Student: The target is a SaV-like protein, possibly a single domain of it: MKNEIQIDHPEHYQSDGIEVIDIIDNFNLNFNLGNSIKYILRADKKGNRKQDLQKALWYLNHELLKYNG

The starting design is a 94-residue minibinder: SAELQRMRVFALTYVITVLAKGIENKGAFEEAIKNVKNKKAKDFLKKLYNIVYPDGAKEPSYSMKDIIDLLKALLSDPKLVKNFYEEGKEYFSN

Backbone model:
Amino acid sequence: MKNEIQIDHPEHYQSDGIEVIDIIDNFNLNFNLGNSIKYILRADKKGNRKQDLQKALWYLNHELLKYNG
Amino acid sequence: SAELQRMRVFALTYVITVLAKGIENKGAFEEAIKNVKNKKAKDFLKKLYNIVYPDGAKEPSYSMKDIIDLLKALLSDPKLVKNFYEEGKEYFSN
């Protein structure tokens, strides 16, 4: 009868978007880095690893070109 | 400090590039670590490597929280940020 809290696990709530948002907000990161972090964290899941890593690298390579001075 | 923010973005881009390639190719991760000259930057990448490949595992397995915590530690350390900025600036200037 009393199952109101036991079902919700904090790690499920915290594992997707909140921690990326926290980094972006605390350090004022740009769009490219936010997306690259998101795809890196998703790449741990099977079936999408290569595609997610390719997306992360695309954002990172684009950002790196800005710093070739 | 706009200069620090630029260095943070560059340092993160460098570290995340190493991570993304390293998740796909363990040997590329090890080679990237070997080529870093600054001791503190190298030690940081070694910590990241041990999160991704615990106990020398053949397949990547990592906790999202551990990766994020280490990235937060990087961004909170201006000397380490600058070390990665200098490492990457020379490396990518070809």

How does it sit?

Tutor: Every structure and binding outcome here is a computational prediction, not a measurement. Binder helix 1 lays V9, F10, T13, I16, A20 and I23 along a largely hydrophobic surface that includes target L33, I40, L53, L60 and L64. From binder helix 4, I68, K72 and L75 meet target E19, I23, F27 and L41.

Student: What does K72->A do?

Tutor: It is predicted to diminish binding. The helix 4 lysine rests against target I23, whereas the alanine variant cannot be placed reliably. Alanine may be too small to cover that hydrophobic spot.

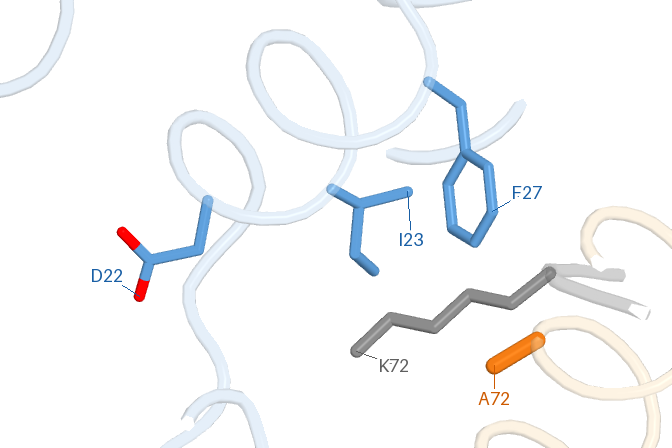
K72->A near target D22, I23 and F27, with the old side chain gray, the new one orange and target residues blue. In every panel, a dashed line is a polar contact in that particular model; only those that persist from model to model count as bonds in the text.

Student: And T13->L?

Tutor: This variant is expected to be a weaker binder than the start. The helix 1 threonine lies against target L60 and L64; with leucine, no trustworthy pose emerges. Leucine suits those neighbors chemically, so its bulk may be the problem.

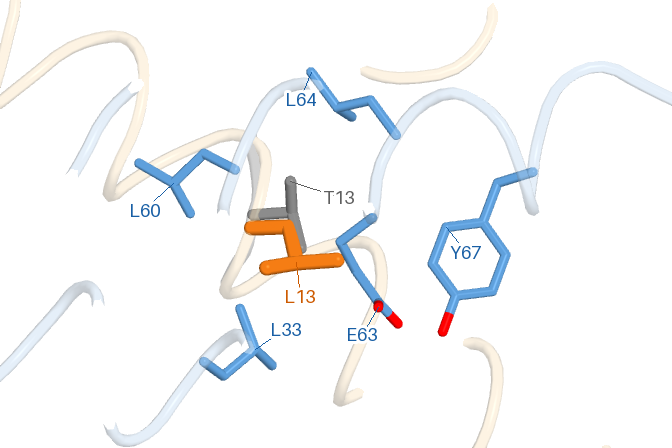
T13->L near target L60 and L64, with the variant overlaid on the earlier pose.

Student: What about M64->A?

Tutor: It is predicted to boost binding greatly, and becomes the incumbent, the design that subsequent substitutions build on and are compared with. The helix 4 methionine only grazes target L41. Alanine nestles against target L41 and D44, and its backbone hydrogen-bonds to D44. Binder Y62 also gains target A43 and L53, although binder I68 loses target L41. A small side chain probably lets this region approach more closely.

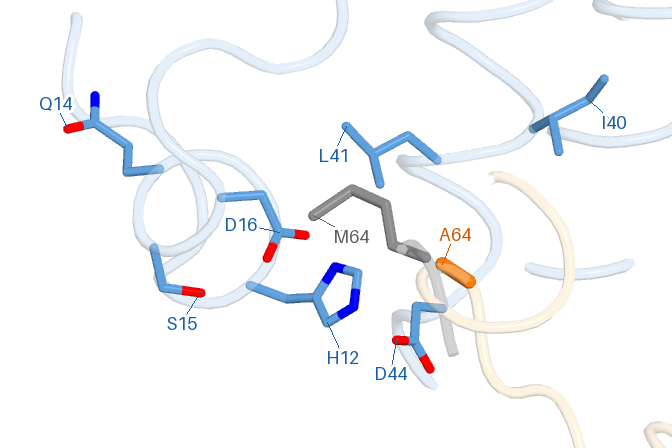
M64->A with target D16, I40, L41 and D44.

Student: How does I23->A/K72->I compare?

Tutor: It is expected to be a weaker binder. Binder I23, in helix 1, leans on target R49, while alanine merely brushes target L53. Isoleucine at 72 keeps target I23 and adds F27. The lost helix 1 packing may be responsible, but the two effects cannot be separated.

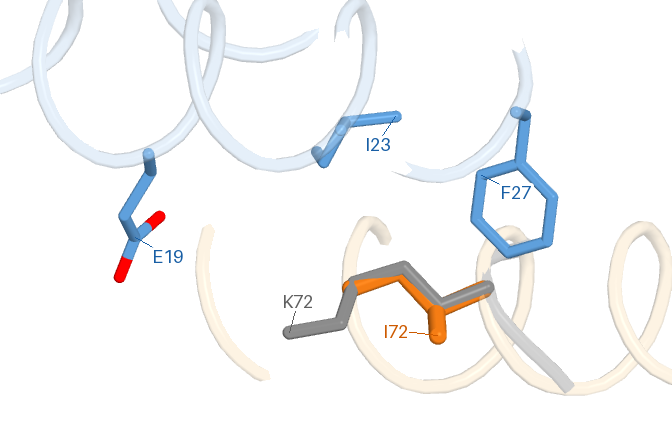
K72->I beside target E19, I23 and F27.

Student: What happens with A64->I?

Tutor: Binding is predicted to diminish sharply. Isoleucine touches target L41 and K45 but gives up alanine's packing and backbone hydrogen bond with target D44. Binder Y62 also loses target L53. The branched side chain plausibly props the surfaces apart.

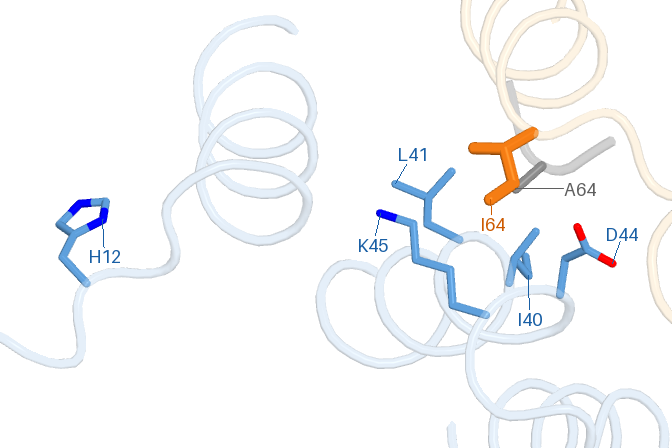
A64->I among target L41, D44 and K45.

Student: And A64->L/K72->R?

Tutor: This is expected to be a much weaker binder. Leucine keeps target L41 but trades D44 for D16 and E19. Arginine retains target I23, adding F27 and a salt bridge to D22. The pose shifts, and binder R8 loses its hold on target F27. Bulk at 64 is the likely culprit, given methionine and isoleucine there, though this pair does not isolate it.

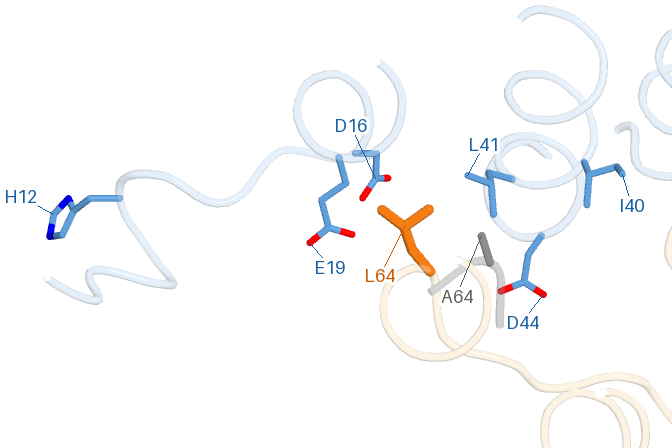
A64->L with target D16, E19, L41 and D44.

Student: What does A20->M do?

Tutor: It is predicted to diminish binding. In helix 1, alanine only skims target L53, Q54 and L57, and methionine packs against them all. However, binder A64 loses its backbone hydrogen bond to target D44, suggesting that filling space here disturbs the fit elsewhere.

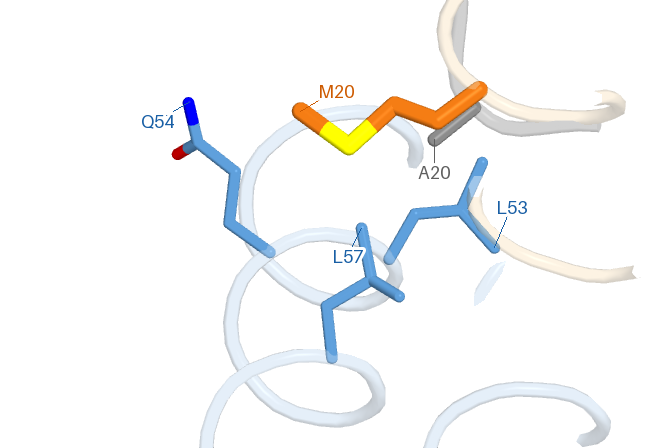
A20->M facing target L53, Q54 and L57.

Student: How about Y62->F?

Tutor: The variant is expected to be a weaker binder. This loop tyrosine lies against target A43, D44, R49 and L53 and hydrogen-bonds to the backbone of target I40. Phenylalanine preserves the packing but lacks the hydroxyl, so that bond appears useful in this pose.

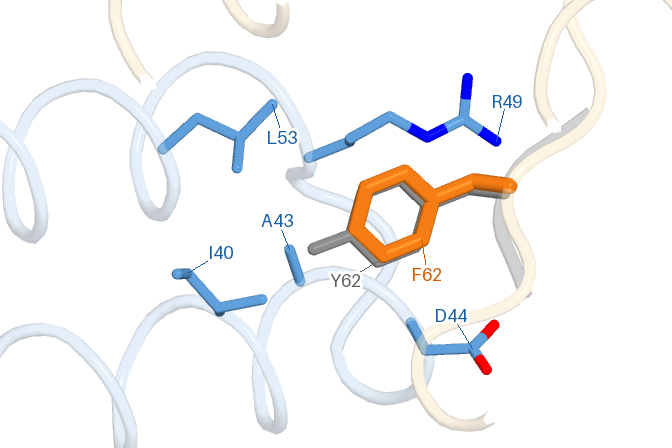
Y62->F amid target I40, A43, D44, R49 and L53.

Student: And T13->A?

Tutor: Predicted binding is about the same, so the incumbent stays. Threonine contacts target L64, and alanine reaches both L60 and L64 in a shifted pose. Gains, such as binder L12 with target L29, may offset losses, such as binder V9 with target E63 and L64. Position 13 seems to tolerate shrinking better than enlarging.

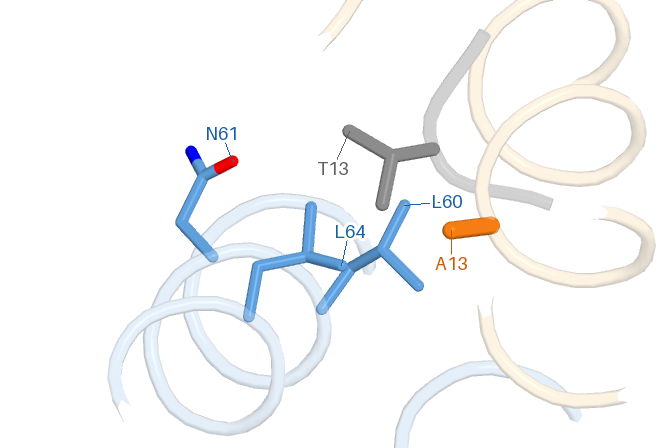
T13->A near target L60, N61 and L64.

Student: What comes of A20->V/K72->V?

Tutor: Binding is expected to be essentially unchanged, and neither substitution is kept. Valine at 20 turns alanine's glancing contacts with target L53 and L57 into packing, while valine at 72 retains target I23 and adds F27. Meanwhile, binder I23 loses target R49 and binder L71 loses target I40. Modest hydrophobic side chains seem acceptable here, at least together.

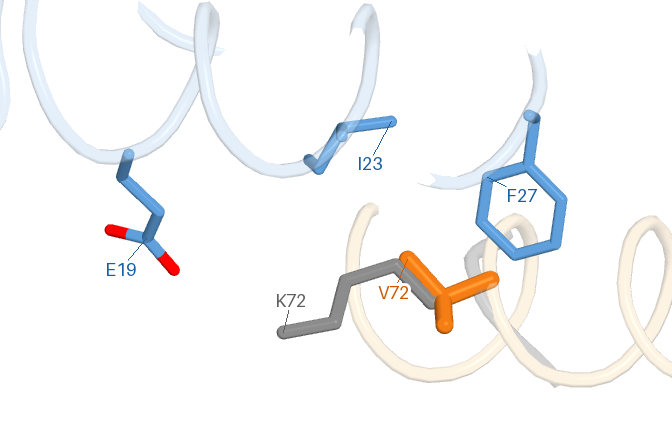
K72->V beside target E19, I23 and F27.

Student: What about L12->F/L75->V?

Tutor: The pair is predicted to diminish binding. In helix 1, leucine 12 touches target L60, whereas phenylalanine meets target I23, L29, L33 and I37. Position 75 keeps target F27. The binder shifts, losing the R8 hydrogen bond to target F27 and the R6 contact with target Y67. The ring may displace helix 1, though the shorter valine could also contribute.

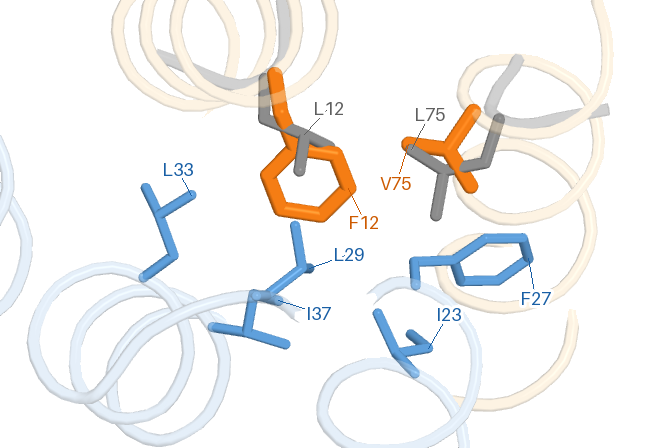
L12->F/L75->V near target I23, F27, L29, L33 and I37, with the old binder overlaid on the new pose.

Student: And Y62->S?

Tutor: It is expected to give a weaker binder. Serine's backbone hydrogen-bonds to target D44, but tyrosine's broad packing and its bond to target I40 disappear, as does binder A64's bond to target D44. This loop position probably needs a ring to cover the surface.

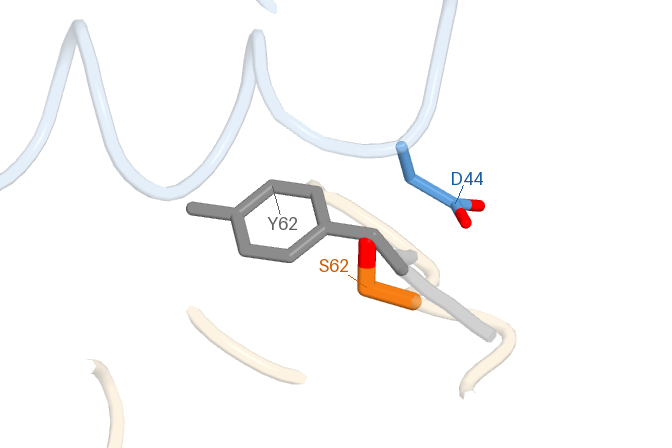
Y62->S beside target D44, with the old binder overlaid on the new pose.

Student: How does R8->E/L12->V fare?

Tutor: It is predicted to diminish binding severely. In the incumbent's helix 1, R8 lies against target F27 and hydrogen-bonds to its backbone, while L12 touches target L60. The variant has no dependable pose. Glutamate cannot donate arginine's hydrogen bond and valine has less reach than leucine, so either could matter.

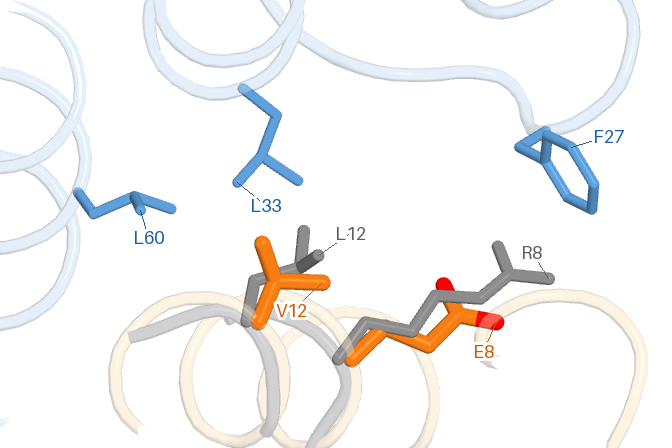
R8->E/L12->V near target F27, L33 and L60, with the variant overlaid on the earlier pose.

Student: What about V9->E/F10->Y?

Tutor: This is expected to be a stronger binder, and both substitutions join M64->A in the incumbent. Valine contacts target L33, E63, L64 and Y67; glutamate keeps L33 but sits near the like charge of E63. Phenylalanine contacts target L64 and Y67; tyrosine keeps Y67 and hydrogen-bonds to it through its own backbone. The pose shifts, bringing binder L12 onto target L29 and binder I16 onto target I37, while binder R8's hydrogen bond and some packing are lost. The new seating may outweigh the repulsion, but neither substitution can take the credit alone.

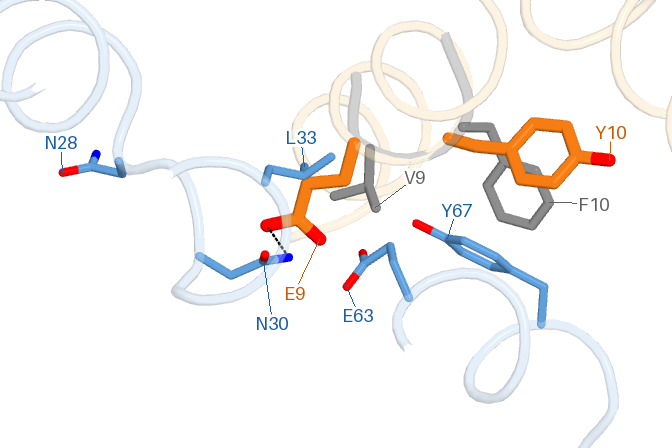
V9->E/F10->Y near target L33, E63 and Y67, with the old binder overlaid on the new pose.

Student: And T17->V/E59->N?

Tutor: Predicted binding holds roughly steady, so the incumbent remains. In helix 1, threonine hardly reaches target L57 and L60, while valine settles against L60. In the loop, asparagine forfeits glutamate's salt bridge to target R49, and binder Y62 loses its bond to target D44's backbone. The effects may cancel, or each may be small.

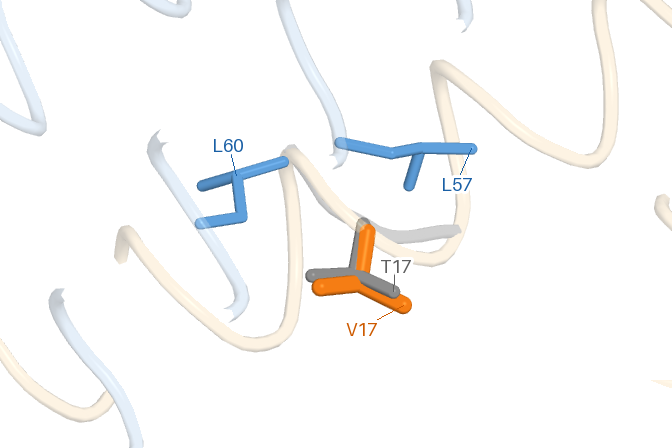
T17->V facing target L57 and L60.

Student: What does I16->L do?

Tutor: It is predicted to boost binding and is carried forward. Both side chains reach from helix 1 to target I37, I40 and L60, so the contacts do not explain the gain. Leucine's greater helix propensity or different shape might help.

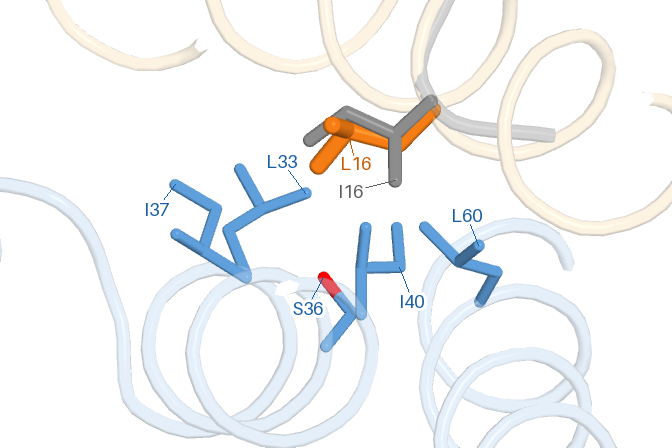
I16->L among target I37, I40 and L60.

Student: What does Y62->F do in this incumbent?

Tutor: Binding is expected to stay about level, and tyrosine is retained. Here tyrosine touches target D44 and hydrogen-bonds to the backbones of I40 and D44. Phenylalanine lies against target L41 and D44, bonding to D44 through its own backbone, and binder K65 gains target E19. These contacts may compensate for the hydroxyl, whose value seems to depend on the pose.

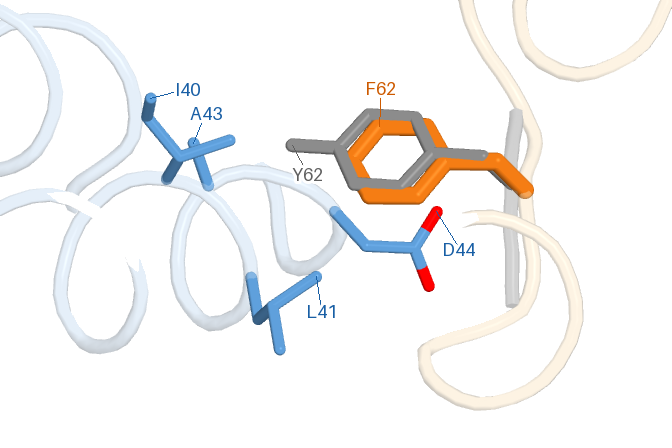
Y62->F with target I40, L41, A43 and D44.

Student: Which design ranks highest overall?

Tutor: The one carrying V9->E/F10->Y/I16->L/M64->A. Its interface is confidently modelled, and it is expected to be a much stronger binder than the start: SAELQRMREYALTYVLTVLAKGIENKGAFEEAIKNVKNKKAKDFLKKLYNIVYPDGAKEPSYSAKDIIDLLKALLSDPKLVKNFYEEGKEYFSN

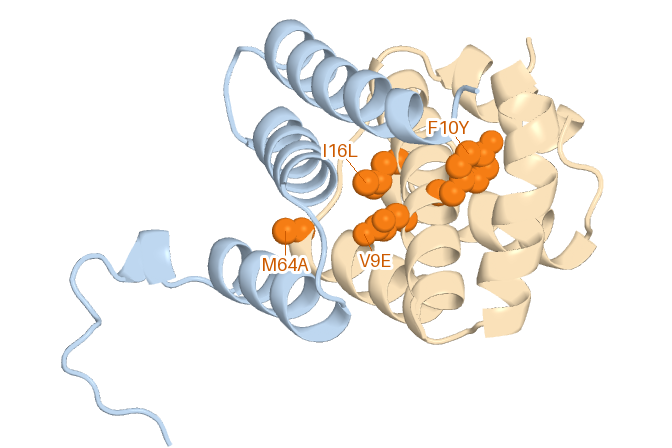
The final complex, with the target pale blue, the binder pale orange and side chains that differ from the start as orange spheres.

Student: So what does this target want from a binder?

Tutor: The predictions favor a hydrophobic helix 1 face, with leucine at 16 against target I37, I40 and L60, supported by binder L12 and I23, and compact residues at 13 and 20. They also favor binder E9 and Y10 as a pair, with R8 kept against target F27. In the loop, position 62 does best with an aromatic ring, tyrosine being the safer choice across poses. On helix 4, they favor alanine at 64 beside target L41, and enough side chain at 72 to cover target I23.

They argue against bulk at binder positions 13, 20 and especially 64, against serine at 62 or alanine at 72, and against the pairs I23->A/K72->I, L12->F/L75->V and, most strongly, R8->E/L12->V.